A minibinder against a bacterial adenylate/guanylate cyclase domain

The surface covered by the binder is a patch of strands, flanked by glycine-containing loops and the start of a helix, with both nonpolar and charged side chains exposed. It belongs to an adenylate/guanylate cyclase domain-containing protein from Pseudomonadota. The binder is a helical protein of 93 residues.

Target sequence: MQRALMRHLLNIYLGPSAGPKVLAGQIRRGTGEELTAVLWSSDLRGFTTRSDRLPGQQMVAILNALFDAQASAIHTHGGQILKFIGDGLLAIFPIDSPALVSDAAHNAMAAAMKGLEAVHRLVDDPSMLGEPALRIVVALHPGTVIYGNVGASDRLDFTVIGPAVNLVSRVETVGKALDEPIVVTDDFAQAYGGPLRSLGMHQFRGVANPRELFAPAAGLE

Starting binder sequence: SDDDDEEDNALLEEFIAGFSPEEQEAAREVLKEFREELRKEGISLLDENSMDAEDIFYDASERIFKERGLEKLIPPMMQFYALLKKAAEERRR

In silico complex, binder last:
């Protein structure tokens, strides 16, 4: 019961929030629009175990601090949050033209490094009350999102979907399994061009061939 | 269920009413293939496999529309998928 109530409160409190700012444009019902971007998917490690131990109000305060730290890093580097998903989030760094893909990749990596630093410093936040440091995983992948309005005529119900969104979420899961704070796809690595280390080949549903994943060359503690 | 399929068919027909006959036929084939693949895989739109269901719908759309030169329909058909999922969520209580 306490877990279900916590998830309910997180859904109410975190709701659909940032998507309209990024995708503000003419979105008609029954159409789909494409946006090319570097996608960011992140999630908190050990959320269920921590939430089972802590009072609900404390956990909400911790999650707010967690999302604020990530939001600041993302926005400072030209990214935009599209939605919150439980204890995680989805963001984009738009690629306005093919010539700008490297810039978007560098901005997203800088945001990831800054965001990890900011989340780690939350160990000193008043809401932590001696809790172990928060750890997130961030996955980065350049691709296309499909967005649009699927709500009633008098209410917007914004959607963000597509295979790149699903892939970056699956890459995030691999990052959690490998205990890596930042994991990026081969497509991101090509766009980024900076120093990275291989995490080997990984198979994903809906992708014909295995994909190589990478992490930053200098490990983060 | 058969009743859910009828509702989803009606939703598709409303969504594609402005499509050409060729486009409508392709869209119907996408929904048919999607159902067949979900049944084979034992996947539901609403459980932890919902991301897999979305990928299946996208793959069917991509294959069917590209074969017919109708790639422009992939984004709007993904909006239909979002409506389909929303309708399934509303039926669940």
């Amino acid at each position: 019961m306490q877990r279900a109530l916590m998830r309910h409160l997180l859904n109410i409190y975190l709701g659909p929030s940032a998507g309209p700012k990024v995708l503000a444009g003419q979105i008609r019902r029954g159409t789909g629009e494409e946006l090319t971007a570097v996608l960011w998917s992140s999630d908190l490690r050990g959320f269920t175990t921590r939430s089972d131990r802590l009072p609900g109000q404390q956990m909400v305060a911790i999650l707010n601090a967690l999302f604020d730290a990530q939001a600041s890093a993302i926005h400072t580097h030209g990214g935009q949050i599209l939605k919150f998903i439980g204890d995680g989030l989805l963001a984009i760094f738009p690629i306005d033209s093919p010539a700008l893909v490297s810039d978007a990749a560098h901005n997203a990596m800088a945001a990831a490094m800054k965001g990890l630093e900011a989340v780690h410093r939350l160990v000193d936040d008043p809401s932590m009350l001696g809790e172990p440091a928060l750890r997130i995983v961030v996955a980065l992948h350049p691709g296309t999102v499909i967005y649009g309005n699927v709500g009633a005529s008098d209410r917007l119900d914004f959607t963000v979907i597509g295979p790149a969104v699903n892939l970056v979420s699956r890459v995030e899961t691999v990052g959690k399994a490998l205990d890596e704070p930042i994991v990026v796809t081969d497509d991101f690595a090509q766009a980024y061009g900076g120093p990275l280390r291989s995490l080997g080949m990984h198979q994903f549903r809906g992708v014909a061939n295995p994909r190589e994943l990478f992490a930053p060359a200098a490990g983060l503690e | 269920s058969d009743d859910d399929d009828e509702e989803d068919n009606a939703l598709l027909e409303e969504f594609i009413a402005g499509f050409s006959p060729e486009e409508q036929e392709a869209a119907r084939e996408v929904l048919k293939e999607f159902r067949e693949e979900l049944r084979k895989e034992g996947i539901s739109l609403l459980d932890e496999n919902s991301m897999d269901a979305e990928d299946i719908f996208y793959d069917a759309s991509e294959r069917i529309f590209k074969e017919r030169g109708l790639e422009k329909l992939i984004p709007p058909m993904m909006q239909f998928y979002a409506l389909l999922k929303k309708a399934a969520e509303e039926r669940r209580r």

The binder's third helix lies against target P163, N166 and R170, close to the loop residue R205. Its fourth helix crosses target I146, T159 and I161 and reaches the loops bearing G32 and V150. All structures and outcomes here are model predictions, and none has been tested experimentally. Each step mutates the reference, meaning the best binder so far, and is compared with it.

Step 1. With E54D, predicted affinity decreases sharply. Binder E54, in the third helix, rests against target I161 and hydrogen-bonds to N166 and the backbone of G162. The variant cannot be placed reliably on the target. Aspartate keeps the charge but is one methylene shorter, which suggests that reach matters here.

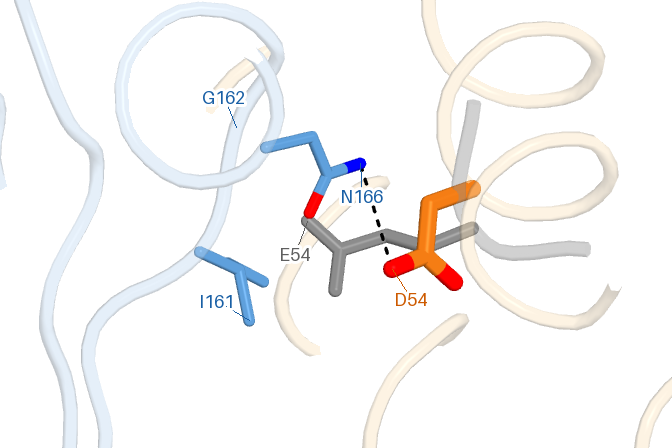
E54D beside target I161, G162 and N166, with the old side chain in gray, the new one in orange and target residues in blue. These views use one predicted model apiece and draw its polar contacts as dashes; only those that persist from model to model count as bonds in the text.

Step 2. E54H+P76R+K86A is predicted to be very harmful, and no dependable binding mode emerges. Besides replacing the glutamate, it removes the salt bridge from binder K86 to target D157 and puts arginine where P76 grazes the target's G30 and G32. Their separate effects are unknown.

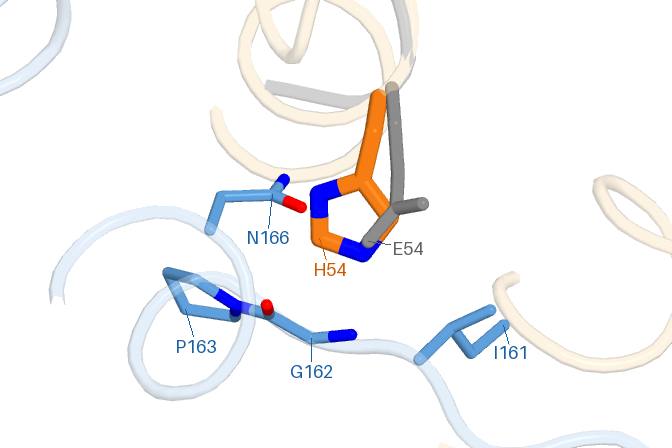
E54H, overlaid on the reference pose, with target I161, G162, P163 and N166.

Step 3. For E54R+P75T+K86F, the modelled interaction gets much weaker and its geometry is uncertain. The charge at binder position 54 is reversed, P75 no longer offers its ring to target G32 and E34, and phenylalanine cannot pair with target D157. Any of these could contribute.

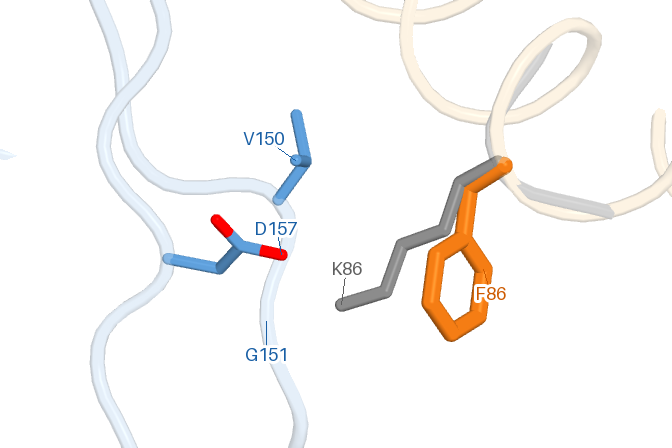
K86F, overlaid on the reference pose, with target V150, G151 and D157.

Step 4. Predicted binding is reduced by S1D+E54D+L83E, again without a trustworthy pose. Binder S1 has no lasting contact, whereas L83 lies against target V150, an unpromising neighbour for a carboxylate. The loss is nevertheless smaller than with E54D alone, which the contacts do not explain.

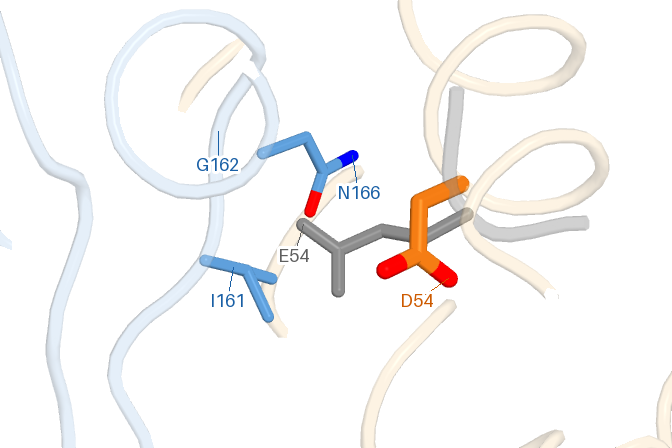
E54D with target I161, G162 and N166.

Step 5. The predicted effect of E41R+E54N+D55N is strongly negative. In the reference, binder E41 pairs with target R205, while D55 pairs with R170 and hydrogen-bonds to N166. The variant has no well-defined placement, plausibly because it loses three acids and adds a positive charge near two target arginines.

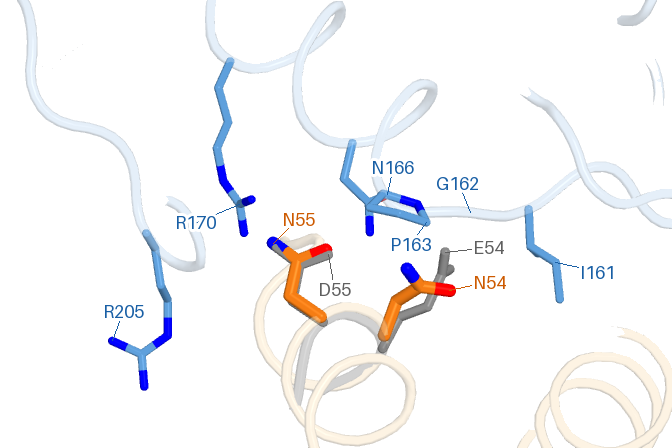
D55N and E54N, overlaid on the reference pose, with target N166, R170 and R205 among the residues drawn.

Step 6. M51K greatly decreases predicted affinity. The binder's methionine, in the third helix, lies against target N166 and R170, whereas the lysine variant finds no convincing pose. Lysine is similar in length, so its positive charge beside R170 is a likely cause.

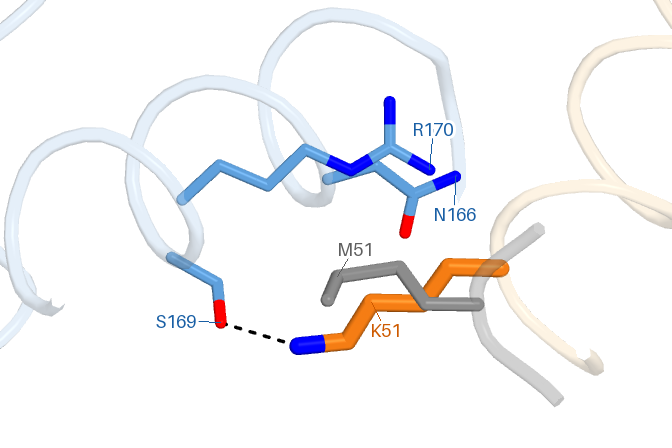
M51K with target N166, S169 and R170.

Step 7. Y81L is predicted to be helpful and becomes the reference. The tyrosine, in the binder's fourth helix, makes no lasting target contact, and leucine only brushes target I161. The backbone of binder M51 gains a hydrogen bond to target N166, while E54 loses its bond to target G162 and Q79 leaves target T31. These changes do not clearly explain the gain; the helices may simply settle differently.

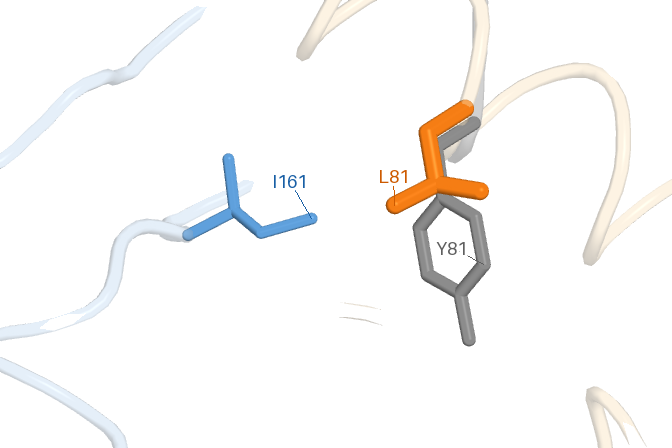
Y81L with target I161.

Step 8. F15S+M51Y+P75F makes the modelled interaction far weaker, leaving the complex poorly defined. Serine removes the binder ring that covers target G30, while bulky aromatics replace M51 beside target R170 and P75 beside target G32. Crowding is possible, but no mutation can be singled out.

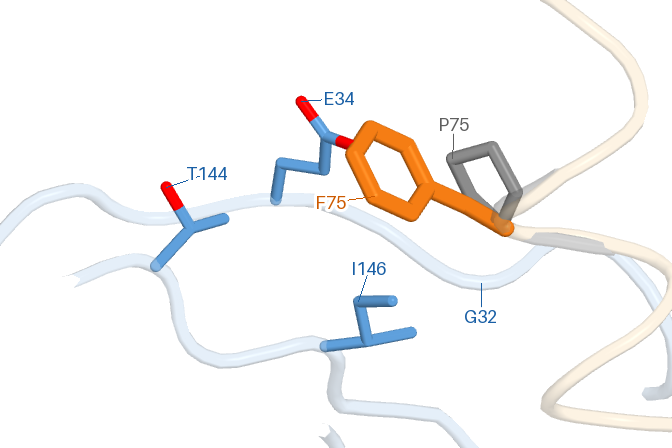
P75F, overlaid on the reference pose, with target G32, E34, T144 and I146.

Step 9. P75D alone has a large negative predicted effect. The proline, in the binder's fourth helix, nestles against target G32 and E34; with aspartate, no reliable pose remains. Repulsion from E34 may contribute, as may the loss of a compact, rigid nonpolar ring.

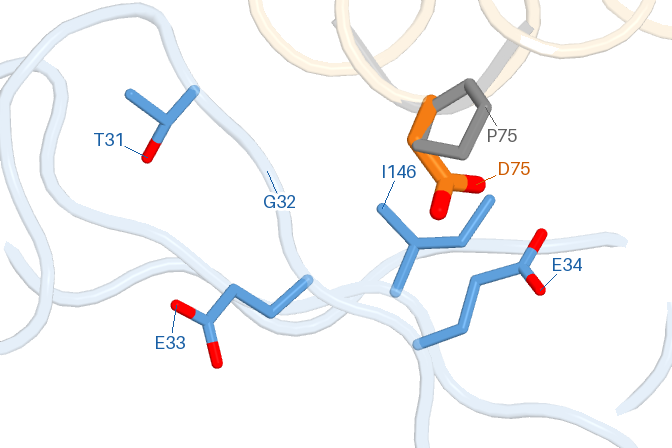
P75D, overlaid on the reference pose, with target T31, G32, E33, E34 and I146.

Step 10. Under D55N+D59E+A82V, predicted binding is greatly reduced and the binder's position is unresolved. Binder D59 only skims target G206, and A82 sits against target V150 and T159. D55N again removes the charge that pairs with target R170, making it a suspect, though it is not tested alone.

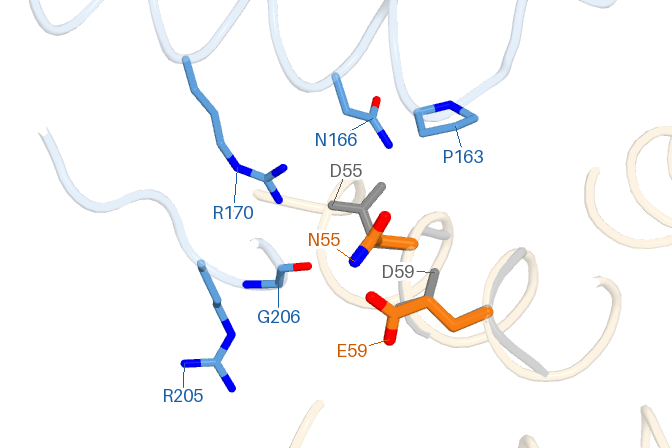
D55N and D59E, overlaid on the reference pose, with target P163, N166, R170, R205 and G206.

Step 11. With Q79M, predicted affinity increases greatly, and the mutation is carried forward. Glutamine, in the binder's fourth helix, touches target G32, G148 and V150 and hydrogen-bonds to T159. Methionine gives up that bond but keeps the other contacts and extends to target G30, I146 and Y147. Glycines leave the backbone exposed, and a long, flexible nonpolar chain probably covers this surface better than an amide that must shed water.

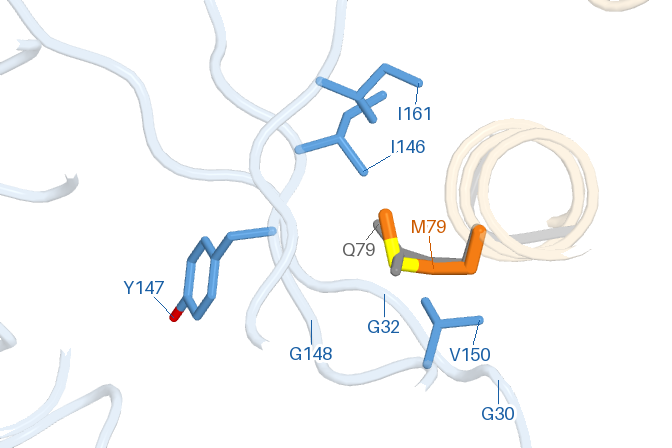
Q79M with target G30, G32, I146, Y147, G148 and V150 among the residues drawn.

Step 12. The predicted effect of F15R+M78Y+A82V is positive, and all three enter the reference. Binder R15, in the first helix, keeps the contact with target G30 and adds a hydrogen bond to its backbone. Y78 retains methionine's contacts with target I146 and I161 and also reaches G162 and P163. V82 fits against target V150, T159 and I161, where alanine by now makes only light contact. Nearby, binder Y58 gains a hydrogen bond to the target's G162 backbone and D55 lies closer against N166 and R205, although E54 loses contact with target I161. The credit cannot be divided, but valine at 82 is evidently acceptable in this setting.

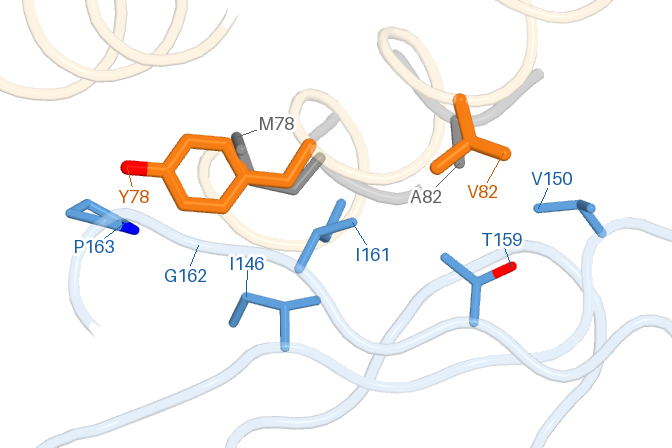
M78Y and A82V with target I146, V150, T159, I161, G162 and P163.

Step 13. E62S leaves predicted binding essentially unchanged and is not retained. The glutamate, in the binder's third helix, just reaches target P163, and serine makes no steady contact. Binder M79 picks up target T159 without evident benefit. Position 62 appears peripheral.

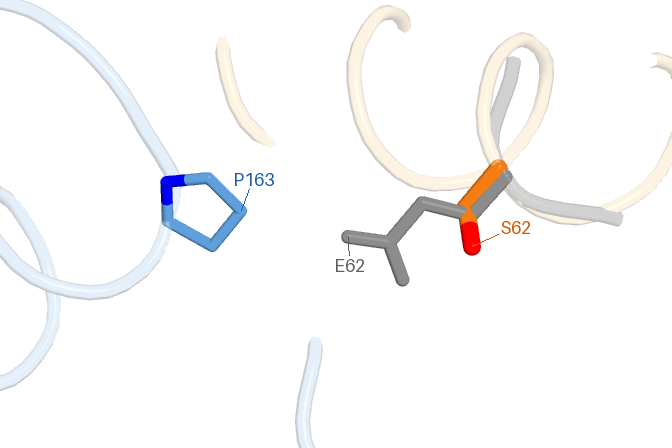
E62S with target P163.

Step 14. E41Q+D55S+P76L is predicted to be highly harmful. Binder Q41 hydrogen-bonds to target R205 and S55 to target N166 and R170, but both salt bridges are gone. L76, like the proline, stays at the fringe near target T31, while binder M79 loses target G32 and V82 loses target T159. Neutral hydrogen bonds seem poor substitutes for charge pairs here, though the mutations are not separated.

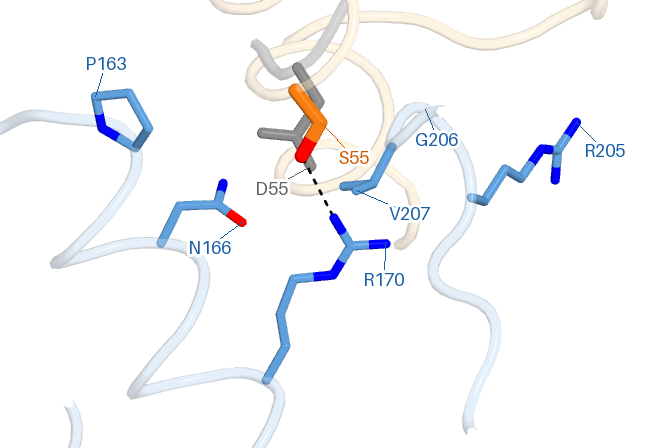
D55S with target P163, N166, R170, R205, G206 and V207.

Step 15. The modelled interaction gets much weaker with D52E+P75V+Y78L. Binder residue 52 trades its salt bridge with target R170 for one with R205. V75 keeps proline's contacts with target G32 and I146 and adds E34. L78 reaches only target I146, abandoning I161, G162 and P163, and binder Y58 loses its bond to G162. The reduced coverage at 78 is one plausible cause among the three.

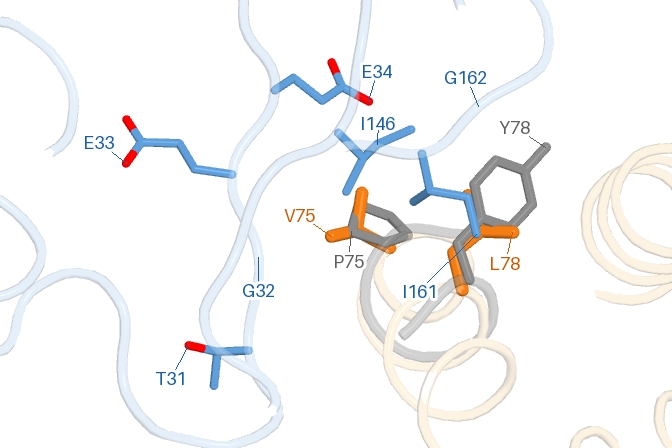
P75V and Y78L with target G32, E34, I146, I161 and G162 among the residues drawn.

Step 16. Predicted affinity decreases steeply with P75M. The binder's proline now rests on target G32 and I146, and the methionine variant cannot be positioned with confidence. Since both an acid and a nonpolar chain fare badly on their own, proline's compact shape or backbone constraint is probably what counts.

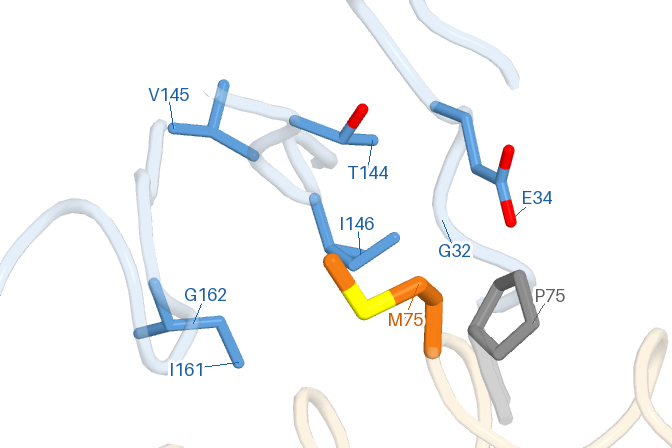
P75M, overlaid on the reference pose, with target G32, E34, I146 and I161 among the residues drawn.

Step 17. M79T strongly reduces predicted binding. Methionine spans target G32, I146, G148 and V150, whereas threonine touches only G30 and G148. The binder shifts, and its E41 loses the salt bridge to target R205. Together with the glutamine comparison, this suggests that position 79 needs both length and nonpolar character.

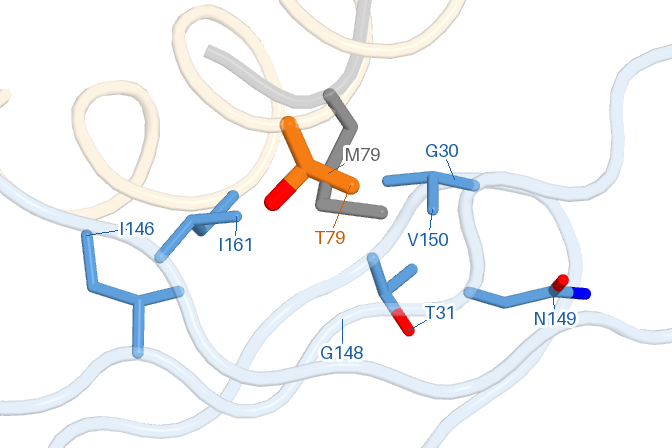
M79T with target G30, I146, G148 and V150 among the residues drawn.

Step 18. Y78K has a strongly negative predicted effect. Lysine retains target I146 but loses the tyrosine's contacts with I161, G162 and P163, and binder D55 no longer lies as closely against target N166 and R205. The same narrowing accompanies leucine, supporting the inference that a broad ring suits this largely nonpolar surface.

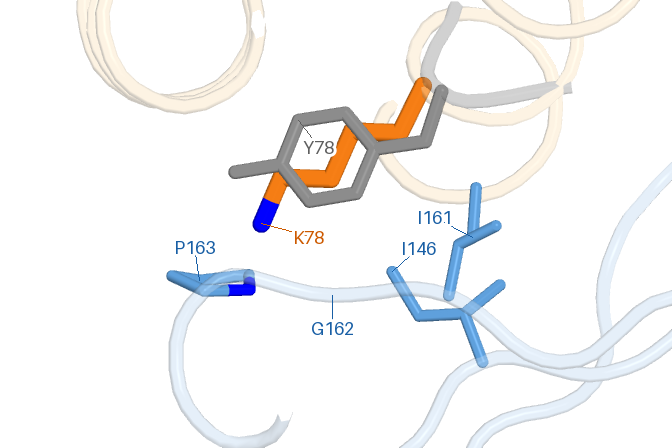
Y78K with target I146, I161, G162 and P163.

The best design is the reference from step 12, carrying F15R+M78Y+Q79M+Y81L+A82V. Its predicted binding is greatly improved over the start, and its interface is modelled with confidence.

Final binder sequence: SDDDDEEDNALLEERIAGFSPEEQEAAREVLKEFREELRKEGISLLDENSMDAEDIFYDASERIFKERGLEKLIPPMYMFLVLLKKAAEERRR

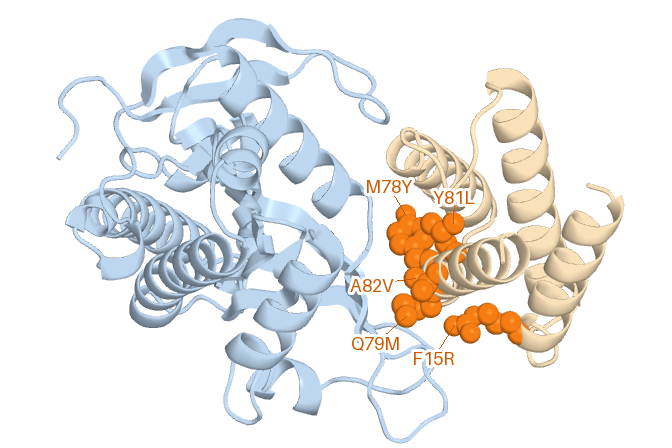
The whole final complex, with the target in pale blue, the binder in pale orange and side chains that differ from the start as orange spheres.

The predictions favor a binder that meets two kinds of surface. Over the target's strands and glycine-containing loops, they favor close packing: proline at binder position 75, a broad aromatic at 78 and a long nonpolar chain at 79. Leucine is preferred to tyrosine at 81. Valine at 82 and arginine at 15 are supported only jointly with Y78.

Around target N166, R170 and R205, the predictions favor uncharged methionine at binder position 51 and full-length glutamate at 54. The best design also keeps acids at 41, 52 and 55 for the arginines, Y58 against target G162 and P163, and K86 for target D157, though none of these is tested alone. The changes predicted to be worth avoiding are lysine at 51 or 78, shortening at 54 or 79, replacement of P75 and, more tentatively, neutralizing the acids that face the target's arginines.